# Refining a minibinder against a bacterial transferase

The target, a Pseudomonadota transferase or one domain of it: MHLGGVVIGEHVEIGAFNAIVRGTLSDTTIGNHVKTDNLVHIAHNCEIREGALIIACAEISGGVTVGKNAWVGPNASIIQKVQIGEGALVGIGAVVTKDVDAGSVYAGNPARLLRKI

The starting binder, 94 residues long: SLLLQAFRTGDNSLAFAFDPETGRLYLFAKNPDPEMVKKGKRFVREVLKYAKENGIELSPEALAAMDEFLKTGKVSSDYYSAKSFKEFQEFLNQ

The site spans the strands and loops from target Gly5 to Arg22. The binder's first strand forms backbone hydrogen bonds along it, its first helix meets target Phe17, and its third helix lies over target Gly5, Val6 and Ile8.

All structures and binding effects here are computed predictions, not measurements. Each round edits the parent, meaning the best binder so far, and only an improved variant replaces it. Edited residues always belong to the binder.

## The first strand and its neighbours

We begin by changing leucine 4 to proline. Leu4 rests against target Ile20 and shares a backbone hydrogen bond with target Asn18. The predicted outcome is a decline in binding, with no reliable placement on the target. Proline lacks an amide hydrogen and probably disrupts strand pairing.

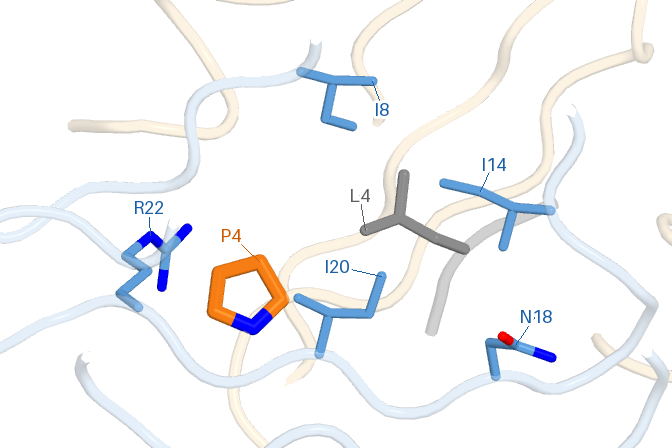
Leucine 4 (gray) to proline (orange), overlaid on the parent's pose, with target Asn18 and Ile20 in blue. In every panel, a dashed line is a polar contact in that particular model; some don't hold up in repeat predictions, and the text doesn't count them.

Next comes glutamine 5 to isoleucine, where Gln5 touches target Gly15 and Ala16. Carrying this edit, the binder is essentially unchanged in predicted binding. Ile5 keeps both contacts, suggesting that they do not require a polar side chain.

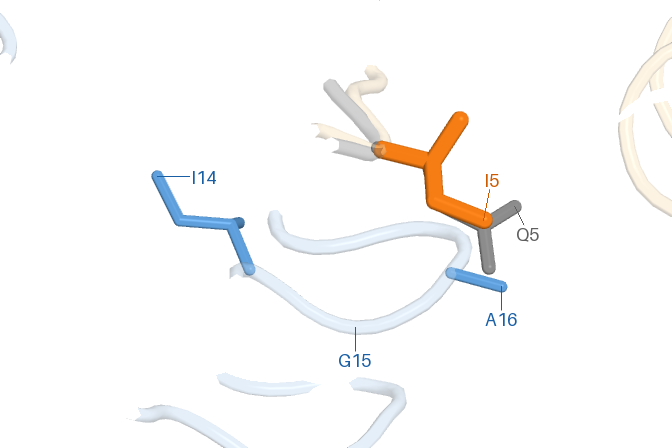
Glutamine 5 to isoleucine, beside target Gly15 and Ala16.

One round combines serine 1 to aspartate, leucine 2 to isoleucine and leucine 92 to aspartate. Ser1 grazes target Ala19 through Val21, Leu2 pairs with target Ile20, and both leucines contact target Arg22. The variant is predicted to bind less avidly than the parent. No convincing complex emerges, perhaps because Asp92 brings charge into nonpolar surroundings, though any of the edits could contribute.

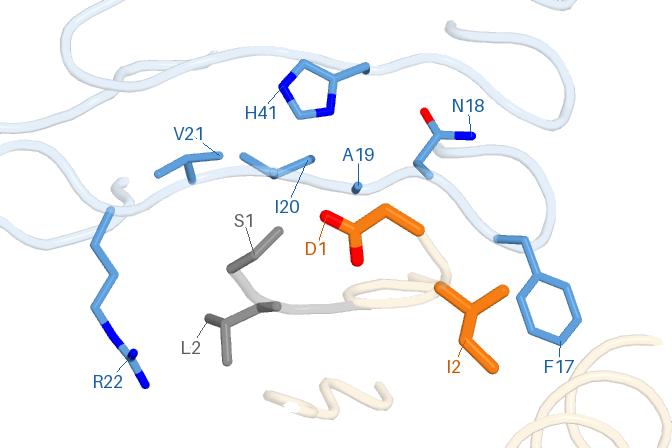
Serine 1 to aspartate and leucine 2 to isoleucine, overlaid on the parent's pose near target Ile20 and Arg22.

Binder Phe7 only brushes target Val12 and Glu13. Following the edit of phenylalanine 7 to lysine, modelled binding is greatly enhanced. Lys7 lies against target Glu13, and binder Gln89 gains a hydrogen bond to the backbone of target Val6. A positive charge plausibly suits the acidic neighbour, although no salt bridge appears. This variant becomes the parent.

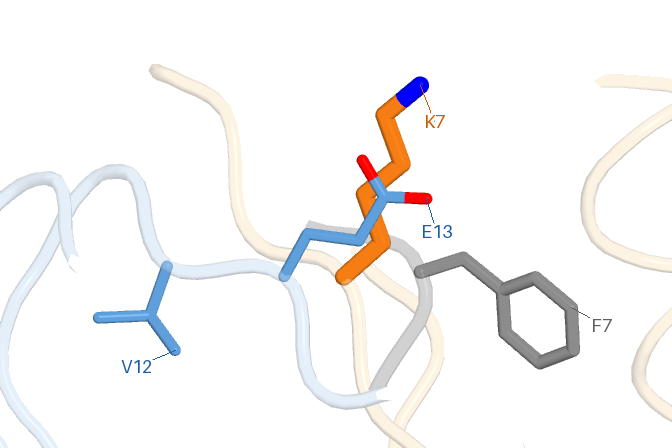
Phenylalanine 7 to lysine, beside target Val12 and Glu13.

We now change arginine 8 to lysine and glycine 10 to arginine. Arg8 hydrogen-bonds to the target backbone at Ile8, Gly9 and Val12, while Gly10 skims target His11. The computed outcome is a steep decline, without a dependable binding pose. Lysine may miss arginine's bonds, or the loop may need glycine's flexibility.

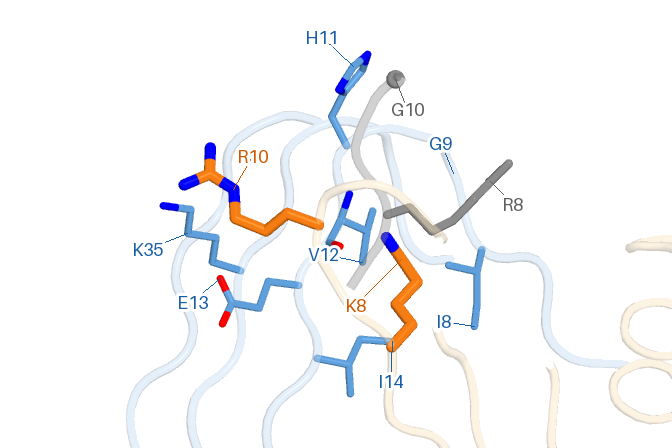
Arginine 8 to lysine and glycine 10 to arginine, overlaid on the parent's pose near target Gly9 and His11.

The next edits are leucine 4 to methionine and leucine 92 to methionine. Leu4 leans on target Ile20, and Leu92 on target Val6 and Ile8. Carrying both, the binder is improved in predicted binding and becomes the parent. Met4 keeps its backbone bonds and additionally reaches target Ile8 and Ile14, while Met92 repeats leucine's contacts. Better filling of the isoleucine cluster is the likely reason, but neither edit is tested alone.

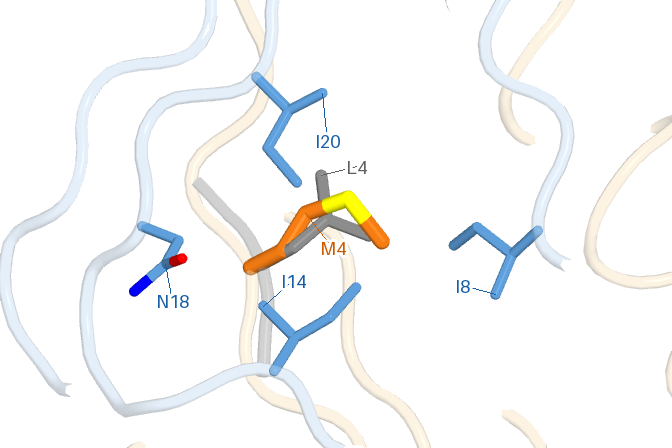
Leucine 4 to methionine, among target Ile8, Ile14 and Ile20.

## The flanking helices

Binder Gln89 hydrogen-bonds to the backbone of target Ile8. The glutamine 89 to valine variant is expected to bind less avidly than the parent. Val89 makes only glancing contact with target Val6 and Val7, and binder Arg8 also loses its bond to target Ile8. A short, nonpolar side chain apparently cannot replace the amide.

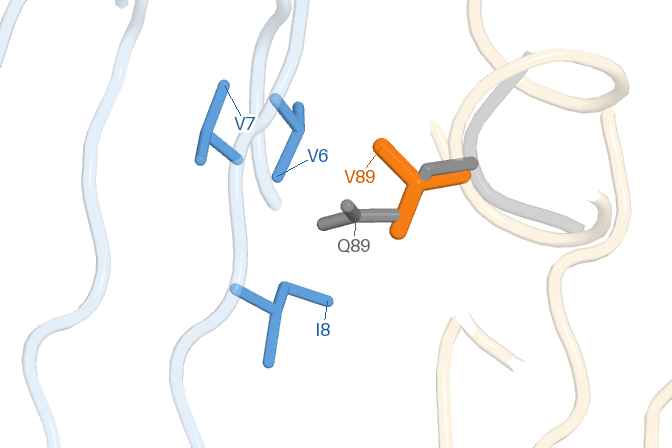
Glutamine 89 to valine, near target Val6, Val7 and Ile8.

Binder Glu46 sits against target Phe17. Following the edit of glutamate 46 to aspartate, predicted binding is about the same. Asp46 still touches the ring, so the extra length seems unnecessary. The parent keeps glutamate.

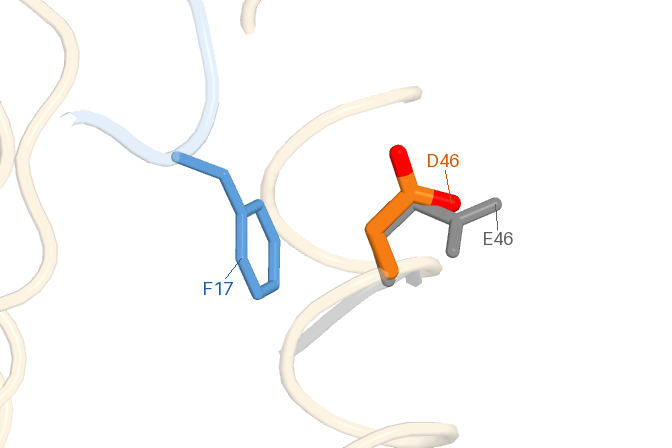
Glutamate 46 to aspartate, beside target Phe17.

We then change glutamate 46 to tyrosine, at that same ring, and asparagine 93 to aspartate. Asn93 touches target Gly5 and hydrogen-bonds to the backbone of target Val6. The predicted outcome is a large decline, leaving the binder's position uncertain. Aspartate cannot donate a side-chain hydrogen bond as asparagine does, and tyrosine may crowd target Phe17.

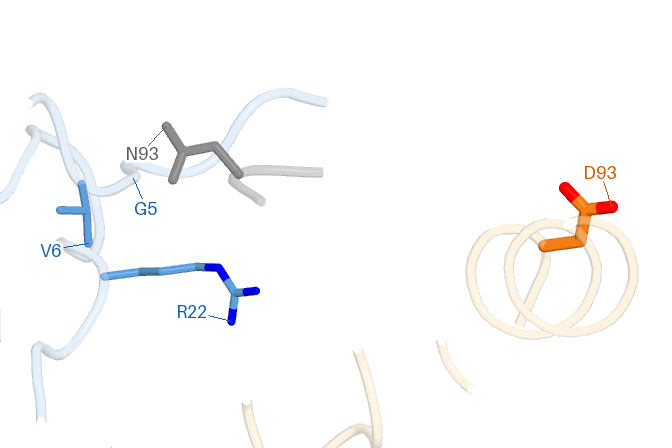
Asparagine 93 to aspartate, overlaid on the parent's pose near target Gly5 and Val6.

## Where strand and helices share the surface

Another round joins methionine 4 to tyrosine, glutamine 5 to tyrosine and asparagine 93 to valine. The old residues meet the target's isoleucine cluster, its Gly15 and Ala16, and its Gly5 and Val6, respectively. With these edits, the binder is severely impaired in modelled binding. Tyr4 misses target Ile14, Val93 lacks the bond to target Val6, and binder Asp19 loses its salt bridge to target Arg22. These losses seem to outweigh a new salt bridge between binder Lys7 and target Glu13.

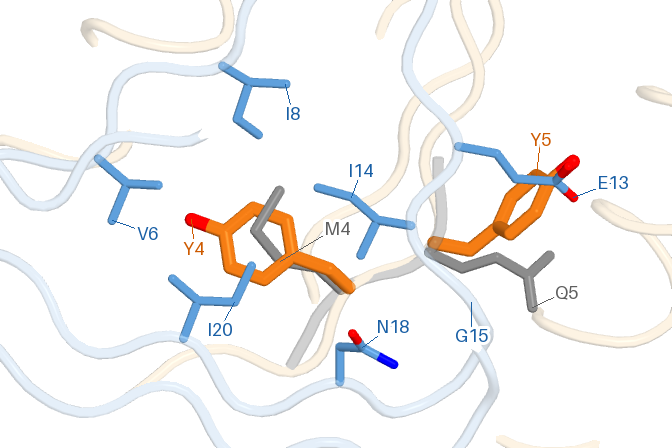
Methionine 4 and glutamine 5 to tyrosine, near target Ile8, Ile14 and Ile20.

Next are serine 1 to phenylalanine, arginine 8 to asparagine and valine 47 to asparagine. Ser1 scarcely reaches the target, Arg8 lies along target Ile8 through Val12, and Val47 meets target Phe17. The variant is predicted to bind far less avidly. Phe1 gains contact with target Ala19 and Val21, but Asn8 gives up packing against target Gly9 and Glu10, and Asn47 hardly meets target Phe17. Lost packing may be responsible.

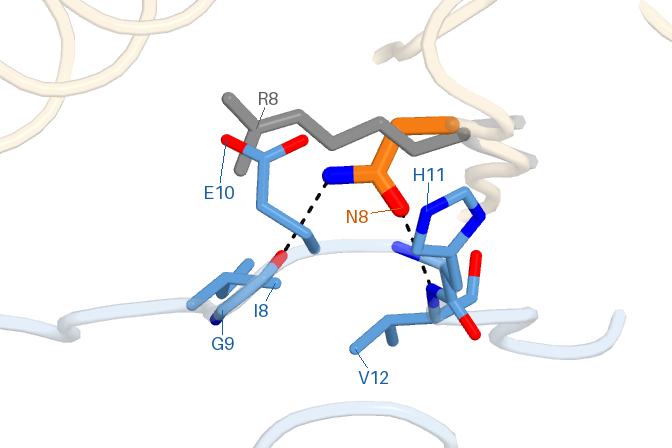
Arginine 8 to asparagine, beside target Gly9, His11 and Val12.

Binder Phe85 presses against target Ile8. Following the edit of phenylalanine 85 to leucine, computed binding is sharply reduced, and no trustworthy pose remains. In this parent, the larger ring may help seat the third helix.

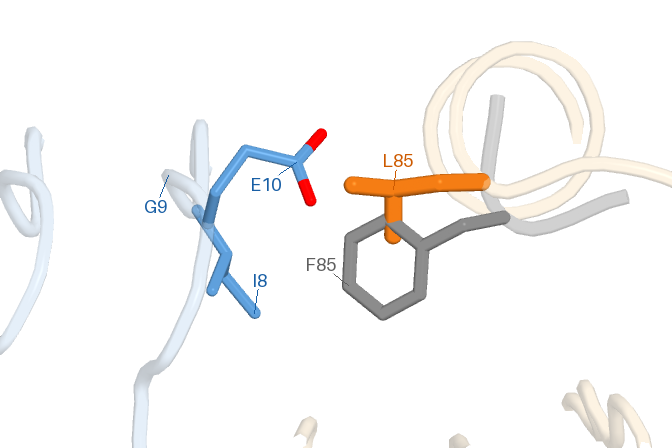
Phenylalanine 85 to leucine, near target Ile8, Gly9 and Glu10.

We change leucine 3 to isoleucine and glutamine 89 to phenylalanine. Leu3 touches target Phe17 and Ala19, and Gln89 bonds to the backbone of target Ile8. The predicted outcome is a large decline. Ile3 loses target Ala19, while Phe89 trades the hydrogen bond for packing against target Val7 and Ile8. Binder Phe85 and Met4 also lose contacts, suggesting that the edits disturb their neighbours.

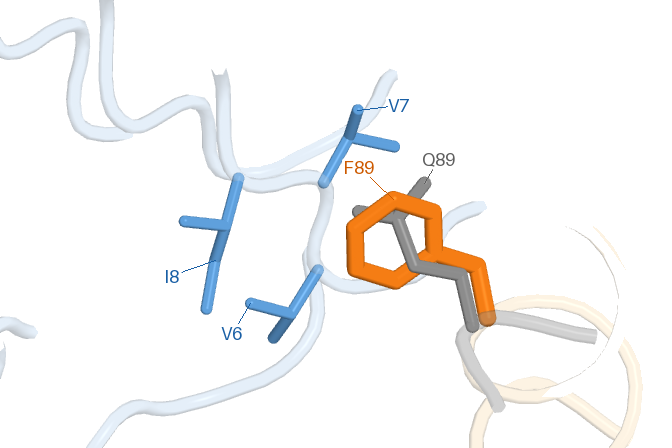
Glutamine 89 to phenylalanine, beside target Val7 and Ile8.

Now come leucine 2 to phenylalanine and methionine 4 to glycine. Leu2 contacts target Ile20 and Arg22, and Met4 reaches into the isoleucine cluster. Carrying both edits, the binder is heavily impaired in predicted binding and cannot be placed with confidence. Glycine probably empties the cluster and loosens the strand, though Phe2 may contribute.

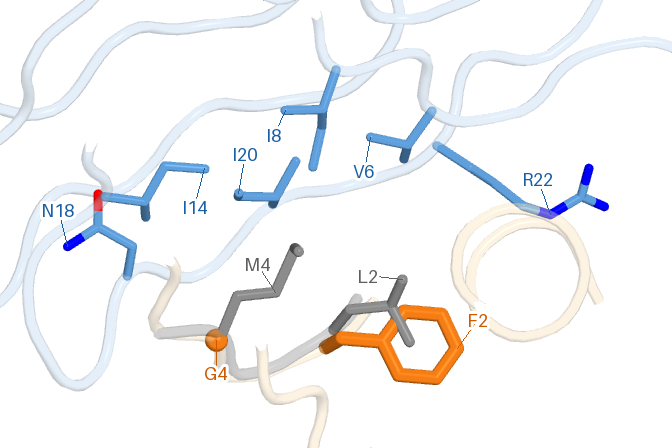
Leucine 2 to phenylalanine and methionine 4 to glycine, near target Ile14, Ile20 and Arg22.

## Around the target's Gly9 and Glu10 loop

This round combines arginine 8 to isoleucine, valine 47 to threonine and phenylalanine 85 to leucine. Arg8 lies along this loop, Val47 against target Phe17, and Phe85 against target Ile8. The variant is expected to bind more avidly, and it becomes the parent. Binder Ile8 retains the backbone bonds to target His11 and Val12, Thr47 and Leu85 make only faint contact, and binder Gln89 gains target Val7. These contacts do not explain the gain. Since Leu85 alone fared badly, its effect seems to depend on the accompanying edits.

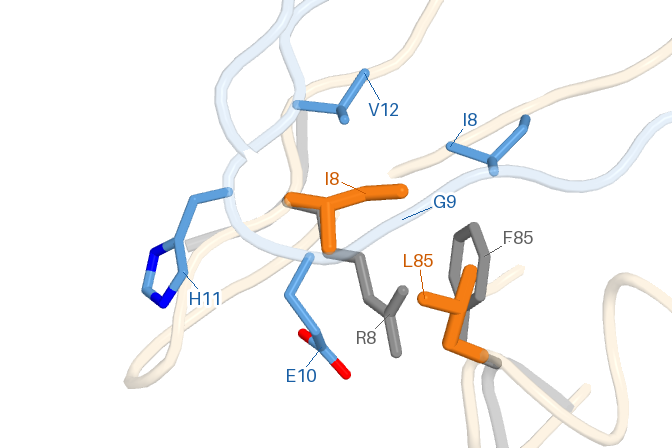
Arginine 8 to isoleucine and phenylalanine 85 to leucine, along target Ile8 through Val12.

Binder Ser1 grazes target Ile20 and Val21, binder Ile8 pairs with target His11 and Val12, and binder Leu85 skims the loop. Following serine 1 to arginine, isoleucine 8 to lysine and leucine 85 to valine, predicted binding is greatly reduced. No credible pose results, as in the earlier round containing Lys8, but neither round isolates that residue.

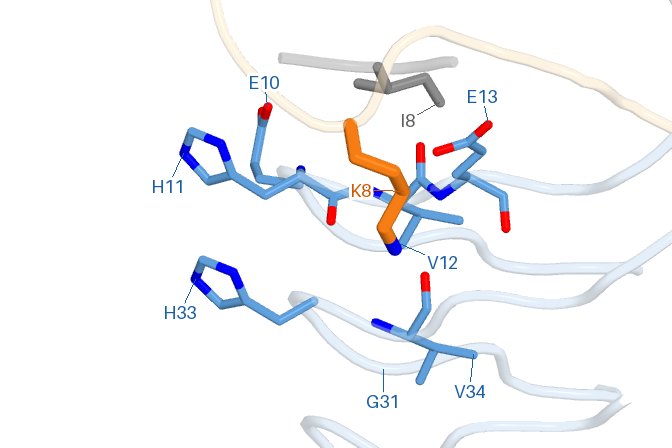
Isoleucine 8 to lysine, overlaid on the parent's pose near target His11 and Val12.

We change leucine 3 to valine, isoleucine 8 to glutamate and glutamine 89 to glutamate. On the target, the old residues contact Phe17 and Ala19, His11 and Val12, and Val7 and Ile8, respectively. The computed outcome is a steep decline, with no well-defined complex. Target Glu10 and Glu13 may repel the added charges, and Glu89 lacks glutamine's hydrogen-bond donor.

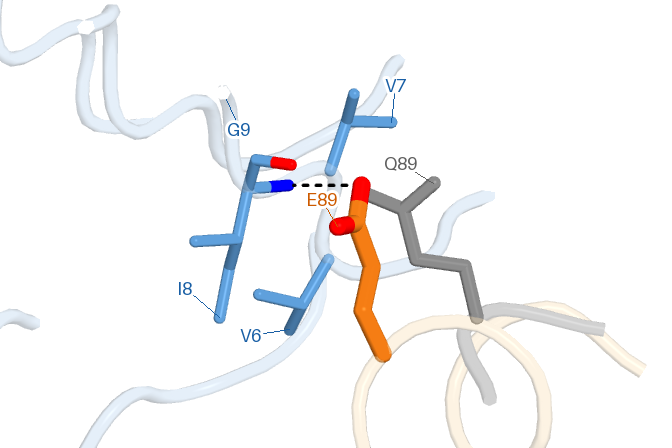
Glutamine 89 to glutamate, near target Val7 and Ile8.

Next is isoleucine 8 to tyrosine, at the position paired with target His11 and Val12. Carrying it, the binder is strongly impaired in predicted binding. Tyr8 lies against target Ile8 and Val12 but loses the backbone bond to target His11. Accommodating the ring may pull the strand out of line.

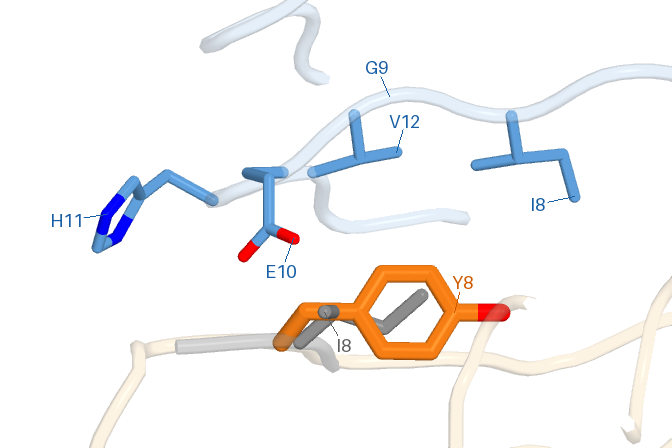
Isoleucine 8 to tyrosine, beside target Ile8, His11 and Val12.

Another round brings alanine 6 to glutamine, phenylalanine 88 to valine and asparagine 93 to threonine. Ala6 pairs with and rests on target Ile14, Phe88 brushes target Ile8, and Asn93 bonds to target Val6. The variant is predicted to bind far less avidly, and its placement is unreliable. Crowding at position 6, poorer helix packing or loss of the asparagine's bond could each be responsible.

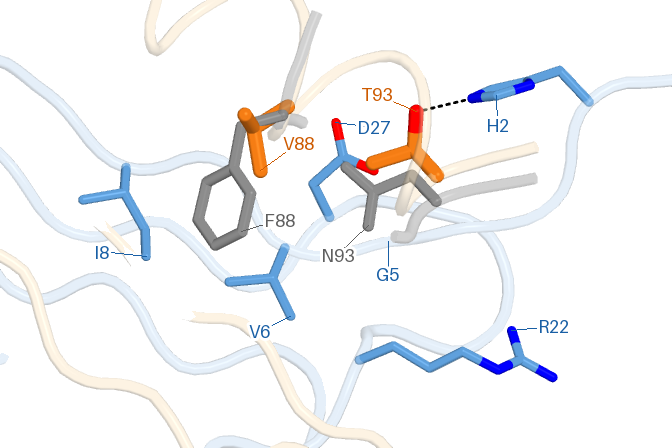
Phenylalanine 88 to valine and asparagine 93 to threonine, near target Gly5, Val6 and Ile8.

## The whole interface

The best design overall: SLLMQAKITGDNSLAFAFDPETGRLYLFAKNPDPEMVKKGKRFVRETLKYAKENGIELSPEALAAMDEFLKTGKVSSDYYSAKSLKEFQEFMNQ

It carries Met4, Lys7, Ile8, Thr47, Leu85 and Met92, and is predicted to bind far better than the starting binder, with a confidently modelled interface.

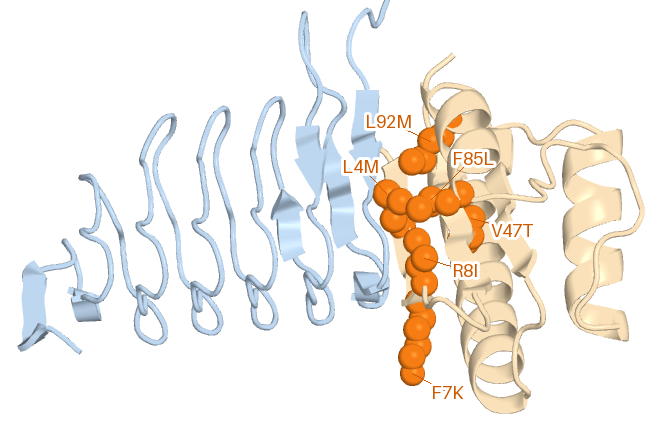
The final complex, with the target pale blue, the binder pale orange and the changed side chains as orange spheres.

The predictions favor a binder strand that pairs with the target backbone through positions 2, 4, 6 and 8. Along it, they favor flexible, nonpolar methionine at 4 for target Ile8, Ile14 and Ile20, and lysine at 7 beside target Glu13. Isoleucine at 8 is supported only together with Thr47 and Leu85.

Around the strand, they favor amides at binder positions 89 and 93 for bonding to the target backbone, a nonpolar residue at 92, and retaining binder Asp19 opposite target Arg22. Binder positions 5 and 46 allow some variation. The predictions argue against proline at 4, tyrosine at 8 and valine at 89. Less certainly, because those edits come in groups, they also discourage glycine or tyrosine at 4 and acidic residues at 89, 92 and 93.